The target was a reverse transcriptase zinc-binding domain-containing protein from Panicum.

Target sequence: MHLFSECRFTRRIWADISTWLTKLSLQPTNWKQTASVHEWWSALAKTQGVPRKGLKSLVILVRWEVWLEHNARIFNRTEAPSFVVITKIRDEVSLWTMAGAMHLARLIGRV

Starting minibinder sequence: DFEEMRAENVEMAKDLFKMAKEFQKSVDGEKDPKKKQLAKRALARAKMKYDMMAAMVQEMLEERARMAA

A model of the two together, with the target as the first chain:
């Protein structure tokens, strides 16, 4: 478990997402301590004041992109800047909303 | 820890599978050709992500078997 490295990167990703969506409750300063990585993602998906179904979809995408970067850093020793990763997330969110993910569309303000 | 990493990968794969099922419903039920093609693309990308997670789980199981031998 690589909590410090992933926490710093993941914190930057969610800070950018919080700013992008104007959902202050998603800012990392609001995160509660958890006993495990699993509990951490689960708590994040249940963030108060954010529409849950849309947030669940968003967390799936963010979790996958963070997982991909974690593997790239460990096994390939490559490191993408956070803005590259956030762009990939936003592009895929756009595709999912255009493809009919309506709860996600409502979360990002696209109706 | 191997079991924690495997469980995380399995959980992510299950979530991606659910998303793929939702996009499959959109592909099947969407009448607008543009939206149908977008749903097909989203489905394909979700399946790709699922396949990557499933392959990682398989690799982790094979590695554990090699270590146990």
């Amino acid at each position: 478990m690589h909590l410090f490295s992933e926490c710093r990167f993941t914190r930057r990703i969610w800070a950018d997402i919080s700013t992008w969506l104007t959902k202050l409750s998603l800012q990392p300063t609001n995160w509660k301590q958890t006993a495990s990585v699993h509990e951490w993602w689960s708590a994040l998906a249940k963030t108060q004041g954010v529409p849950r179904k849309g947030l669940k979809s968003l967390v799936i995408l963010v979790r996958w992109e963070v997982w991909l970067e974690h593997n790239a850093r460990i096994f390939n020793r490559t490191e993408a800047p956070s803005f590259v990763v956030i762009t990939k997330i936003r592009d895929e969110v756009s595709l999912w909303t255009m493809a009919g993910a309506m709860h996600l569309a409502r979360l990002i303000g696209r109706v | 820890d191997f079991e924690e990493m495997r469980a995380e990968n399995v959980e992510m794969a299950k979530d991606l599978f659910k998303m793929a099922k939702e996009f499959q419903k959109s592909v099947d039920g969407e009448k607008d050709p543009k939206k149908k093609q977008l749903a097909k693309r989203a489905l394909a990308r979700a399946k790709m992500k699922y396949d990557m997670m499933a392959a990682m789980v398989q690799e982790m199981l094979e590695e554990r078997a090699r270590m146990a031998a």

All structures and outcomes here were computed, and none was confirmed by experiment.

The first mutant had valine in place of the binder's Met53, a second-helix residue that lay against the target's Trp64 and Trp67. My read on the prediction was a probable gain in affinity, and this mutant became the baseline. Val53 kept only the Trp67 contact, but the binder's Met52 now reached that ring too, and its Arg45 and Lys49 settled against the target's Glu92. A shorter hydrophobic side chain may have let the helix sit more snugly.

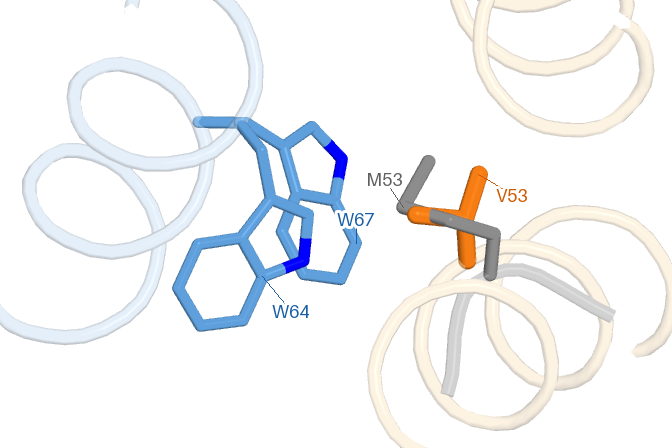
Valine in place of Met53 near Trp64 and Trp67, with the old side chain gray, the new one orange and the target's residues blue. Here and below, any dashes link polar atoms that lie close in one sampled model; some don't hold up in repeat predictions, and the text doesn't count them.

Next came glutamine in place of Ala39, a second-helix binder residue that only grazed the target's Ala99. The mutant was predicted to bind as effectively as the baseline, which stayed unchanged. Gln39 made fuller contact with Ala99, while the binder's Met56 lost a contact with the target's Phe75. Extra reach at this edge apparently offered little.

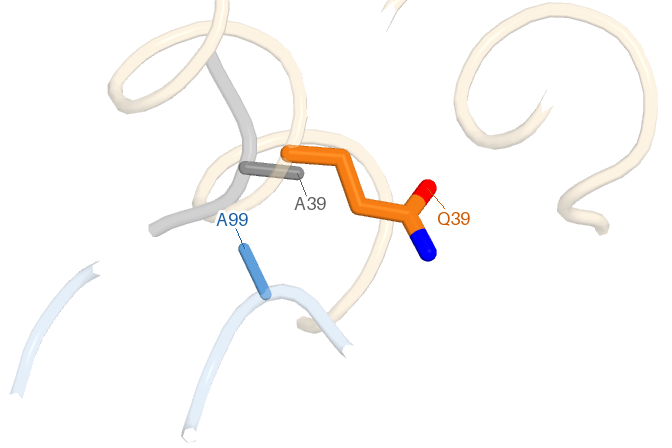
Glutamine in place of Ala39, with the target's Ala99.

Phenylalanine in place of Ala39 put an aromatic ring at the same lightly touching position. Introducing it brought a steep decline in predicted binding. Phe39 also rested on the target's Ala99, so the contacts did not explain the drop. Perhaps a rigid ring was harder to accommodate than a flexible chain.

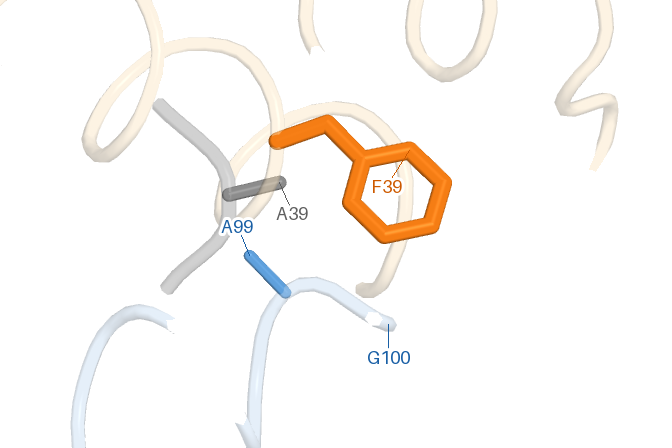
Phenylalanine in place of Ala39, with the target's Ala99 and Gly100.

Another mutant had isoleucine in place of Met52, which lay on the binder's second helix against the target's Trp64 and Trp67. Computationally, it bound comparably to the baseline and was not carried forward. Ile52 held both tryptophans and the binder's Val53 gained Trp64, while its Lys49 and Met56 lost packing against the target's Glu92 and Phe75, respectively. Either hydrophobic side chain seemed to cover the rings adequately.

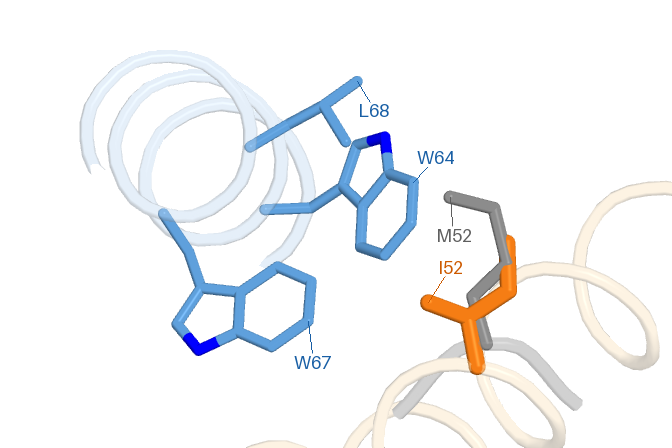
Isoleucine in place of Met52, with the target's Trp64, Trp67 and Leu68.

Glutamate in place of Arg41 reversed the charge of a second-helix binder residue that leaned on the target's Leu95. This seemed to leave predicted affinity where it was, and the baseline stood. Glu41 still touched Leu95, now joined by the binder's Leu38, although its Arg45 packed less against the target's Glu92. The contact at position 41 probably relied on the side chain's carbons more than on its charge.

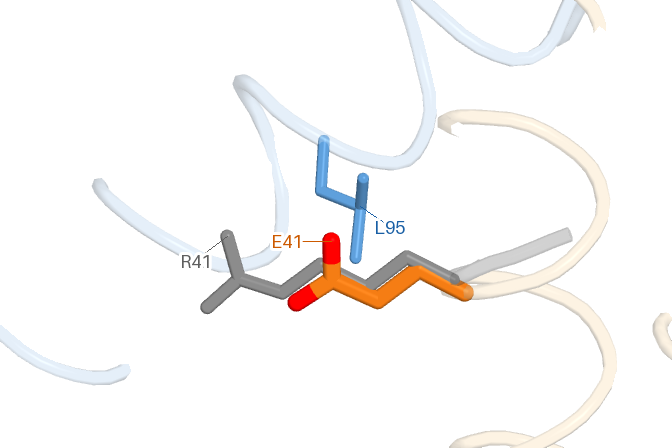
Glutamate in place of Arg41, with the target's Leu95.

Near the start of the binder's first helix, glutamine went in place of Glu4, which brushed the target's His38. Between baseline and mutant, neither was the better predicted binder, so Glu4 stayed. Gln4 brushed the target's Val37 instead, suggesting that a charge mattered little at so peripheral a position.

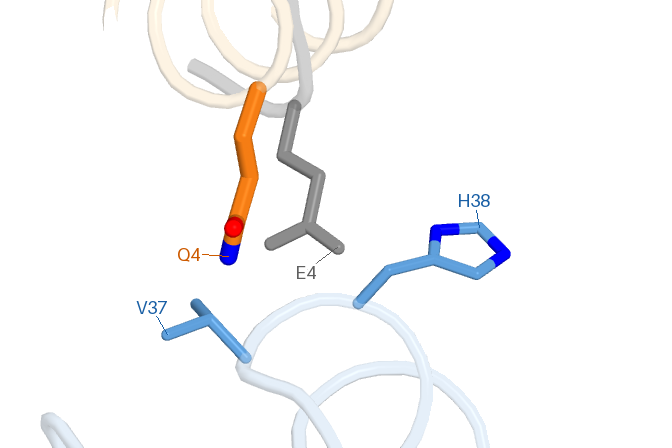
Glutamine in place of Glu4, with the target's Val37 and His38.

Lysine was then put in place of Ala42, whose methyl group projected from the binder's second helix onto the target's Leu95. I read the prediction as a probable large loss in affinity. The mutant could not be placed on the target with confidence, so its contacts were uncertain. A long, charged side chain may have been a poor fit for a tight, nonpolar spot.

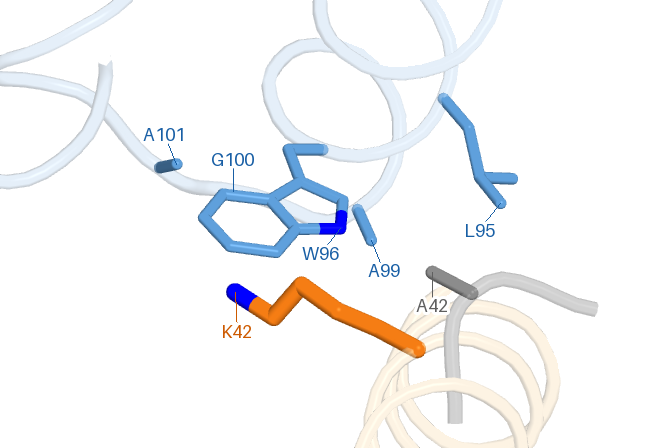
Lysine in place of Ala42, with the target's Leu95, Trp96 and Ala99 to Ala101.

Leucine in place of Ala42 offered the target's Leu95 a larger but still nonpolar neighbor. This mutant was a far weaker predicted binder than the baseline. Leu42 met the target's Trp96 instead, and the first helix's contacts shifted: the binder's Leu16 traded Ile60 for Trp64, Phe23 lost Ala99, and Asp15 replaced Glu11 in a salt bridge to Arg63. Since leucine carries no charge, size looked like the problem.

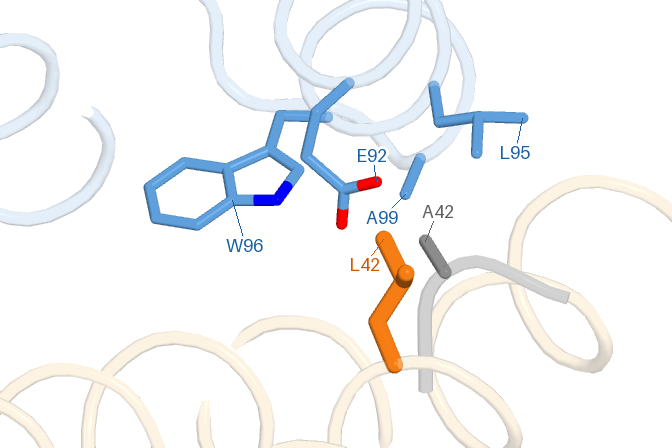
Leucine in place of Ala42, with the target's Glu92, Leu95, Trp96 and Ala99.

Glutamate in place of Ala39 brought a negative charge to the binder position that skimmed the target's Ala99. The mutation produced no real shift in predicted binding and was not kept. Glu39 lay against Ala99, and the binder's Glu11 lost its salt bridge to the target's Arg63. Like glutamine, glutamate could presumably turn its polar tip toward solvent.

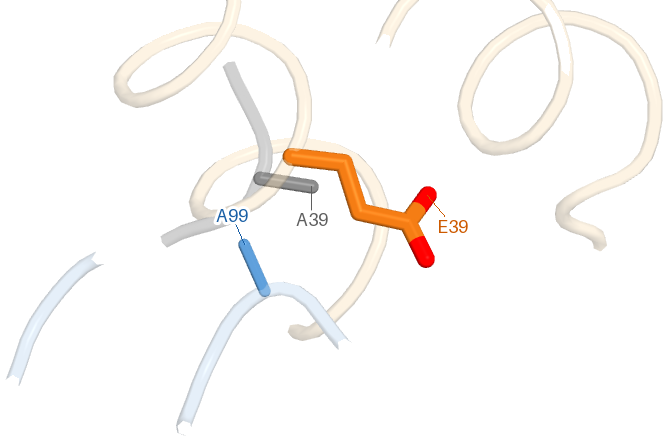
Glutamate in place of Ala39, with the target's Ala99.

One position earlier, lysine went in place of the binder's Leu38, which rested on the target's Met98. In the calculation, this mutant bound about as well as the baseline, and Leu38 stayed. Lys38 touched both Met98 and Leu95, and the binder's Ala39 drew closer to Ala99, while its Lys49 lost packing against Glu92. Lysine's hydrocarbon stem likely stood in for leucine.

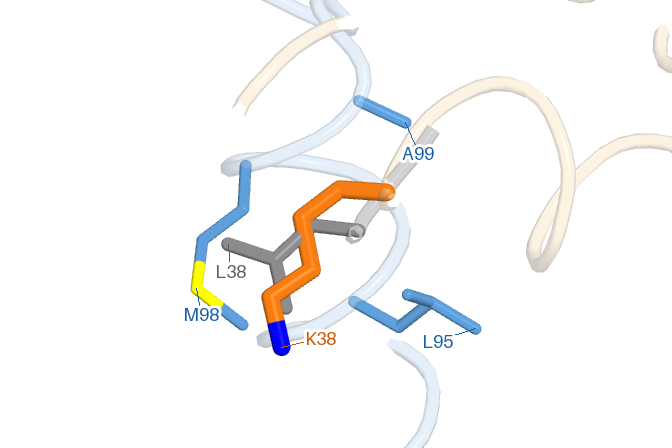
Lysine in place of Leu38, with the target's Leu95, Met98 and Ala99.

Arginine in place of Ala42 again changed the small binder residue facing the target's Leu95. It appeared to leave predicted affinity much lower. Arg42 spread across the target's Leu95, Trp96 and Ala99, and the binder's Met5 reached Ile74 and Phe75. However, its Asp15 and Leu16 came off Ile60, and Phe23 came off Ala99. The added bulk probably displaced the first helix, and the new contacts did not compensate.

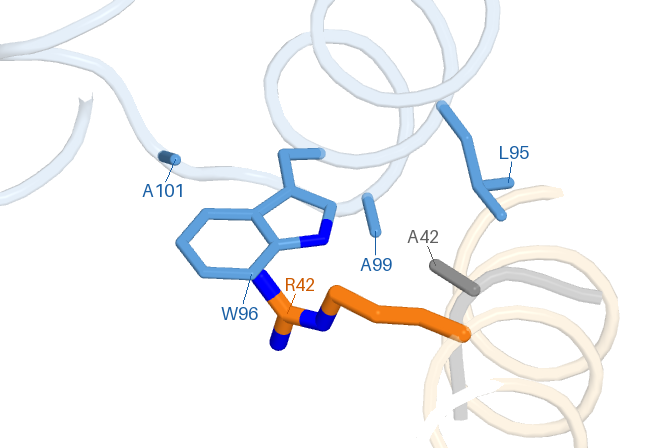
Arginine in place of Ala42, with the target's Leu95, Trp96, Ala99 and Ala101.

Methionine in place of Ala39 lengthened the binder side chain that just reached the target's Ala99. The prediction favored neither mutant nor baseline, so the baseline remained. Met39 lay on Ala99, and the binder's Met56 again lost the target's Phe75. Glutamine, glutamate and methionine had all been tolerated where phenylalanine had not, which suggested that flexibility mattered more than polarity.

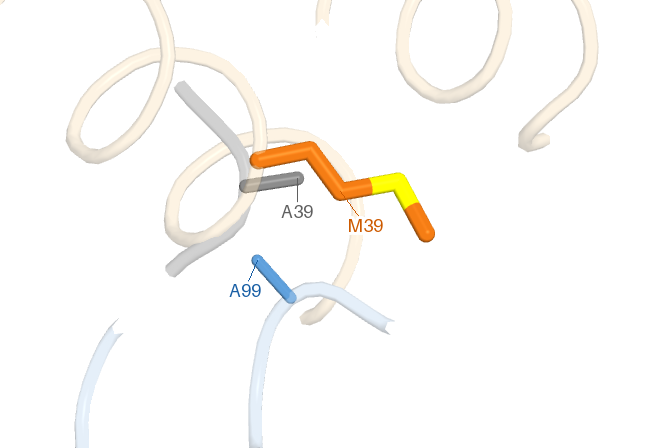
Methionine in place of Ala39, with the target's Ala99.

On the binder's first helix, methionine went in place of Phe23, whose ring sat against the target's Trp96 and Ala99. My reading was that predicted affinity probably fell sharply. Met23 kept Trp96 but lost Ala99, the binder's Leu16 slipped off Ile60, and Asp15 took over from Glu11 in pairing with Arg63. The broad, flat ring had likely filled this patch and steadied the helix in a way a thin chain could not.

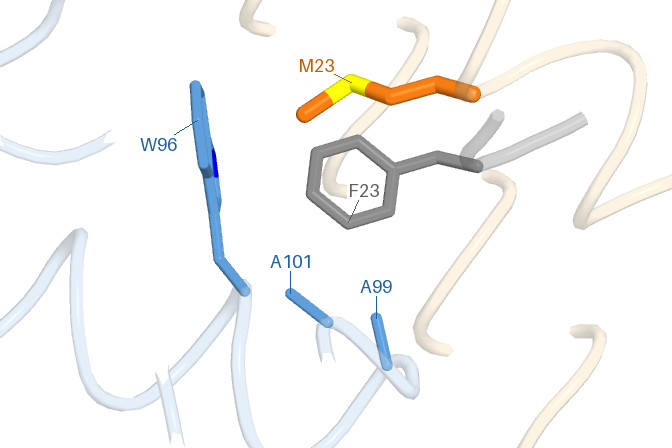
Methionine in place of Phe23, with the target's Trp96, Ala99 and Ala101.

Tryptophan in place of Ala42 set the largest side chain at the binder's contact with the target's Leu95. Relative to the baseline, the mutant was predicted to be a much weaker binder. As with lysine, no reliable bound arrangement emerged. Charged, aliphatic and aromatic replacements had all fared badly, so a lack of room was the simplest explanation.

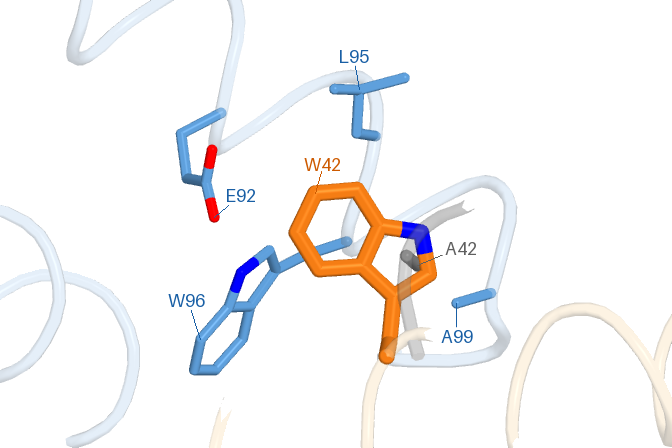
Tryptophan in place of Ala42, with the target's Glu92, Leu95, Trp96 and Ala99.

Lysine was put in place of Met19, a first-helix binder residue lying against the target's Ile60 and Trp96. Introducing it gave an improvement in predicted binding, and this mutant, which also carried Val53, became the baseline. Lys19 kept both contacts and added a hydrogen bond to the target's Ser57. Its stem apparently did methionine's hydrophobic work while its amino group reached a polar partner.

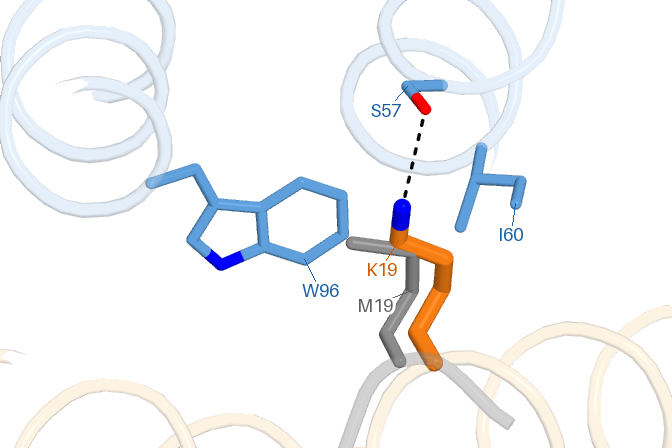
Lysine in place of Met19, with the target's Ser57, Ile60 and Trp96.

Threonine in place of Val53 exchanged a methyl for a hydroxyl on the binder residue touching the target's Trp67. Computationally, the mutant compared unfavorably with the baseline, so valine stayed. Thr53 left Trp67 and only grazed Trp64. The binder's Met52 also lost Trp67, and its Glu11 lost its polar links to the target's His38 and Arg63. Because threonine and valine have similar shapes, the likely cause was polarity at a spot suited to a compact hydrophobic group.

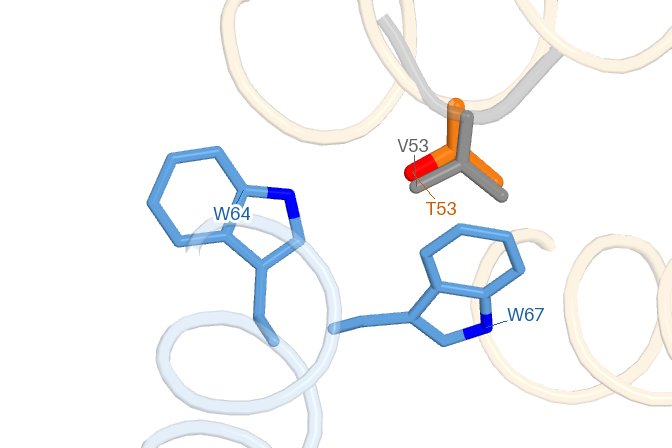
Threonine in place of Val53, with the target's Trp64 and Trp67.

Isoleucine in place of Leu38 moved the branch point of the binder side chain resting on the target's Met98. Predicted affinity seemed to stay where it was, and the mutation was not kept. Ile38 touched Met98 and Ala99, while the binder's Glu4 lost a hydrogen bond to the backbone of the target's Val37. As with lysine, some hydrocarbon beside Met98 appeared to be enough.

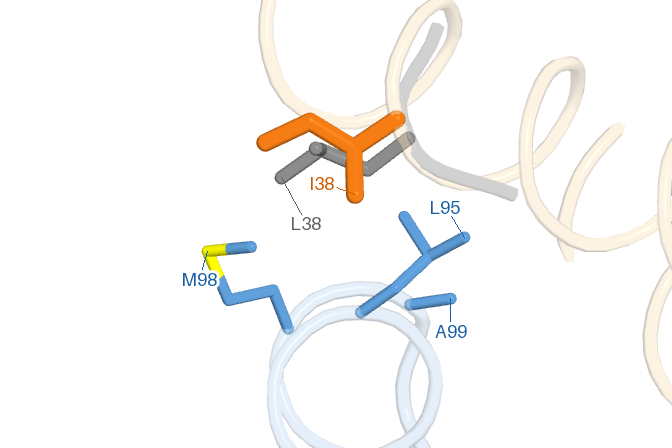
Isoleucine in place of Leu38, with the target's Leu95, Met98 and Ala99.

Leucine went in place of Met12, which extended from the binder's first helix to the target's Arg63, Trp64 and Trp67. Neither mutant nor baseline came out as the better predicted binder, and Met12 remained. Leu12 kept the same partners. The target's Arg63 exchanged the binder's Glu11 for Asp15 and gained a hydrogen bond to the backbone of Glu8, while the binder's Met52 lost Trp64. A hydrophobic residue of similar size seemed to serve equally well.

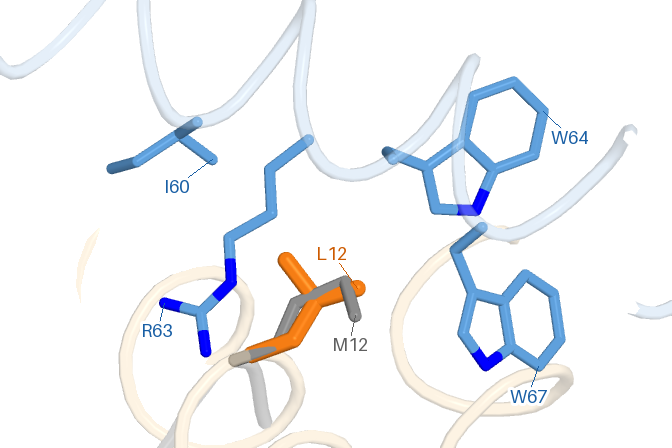
Leucine in place of Met12, with the target's Ile60, Arg63, Trp64 and Trp67.

The best design overall carried valine in place of Met53 and lysine in place of Met19. It had a confidently modelled interface and was predicted to bind better than the starting design.

Final sequence: DFEEMRAENVEMAKDLFKKAKEFQKSVDGEKDPKKKQLAKRALARAKMKYDMVAAMVQEMLEERARMAA

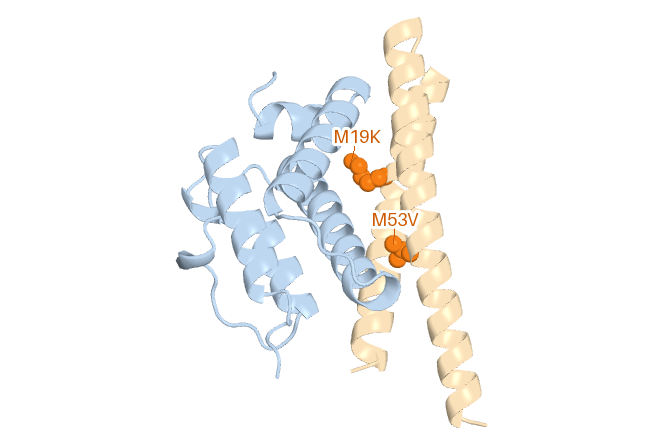
The whole final complex, with the target pale blue, the binder pale orange and the side chains that differ from the start as orange spheres.

Overall, the predictions favored hydrophobic cover for the target's Trp64 and Trp67: methionine or leucine at binder position 12, methionine or isoleucine at 52, and valine at 53, where methionine and threonine did less well. Around the target's Leu95, Trp96 and Ala99, they favored an aromatic ring at binder position 23 and a small alanine at 42. Position 19 was best served by lysine, which could lie along the target's Ile60 and Trp96 and hydrogen-bond to Ser57.

The modelled interface also paired the binder's Glu8 and Glu11 with the target's Arg63, and its Arg45 and Lys49 with Glu92, although none of those residues was mutated. Binder positions 4, 38 and 41 tolerated the changes tried without gaining from them, as did 39 when the new side chain was flexible. Above all, the predictions argued against enlarging Ala42, giving up the ring of Phe23, placing a bulky ring at 39 or making position 53 polar.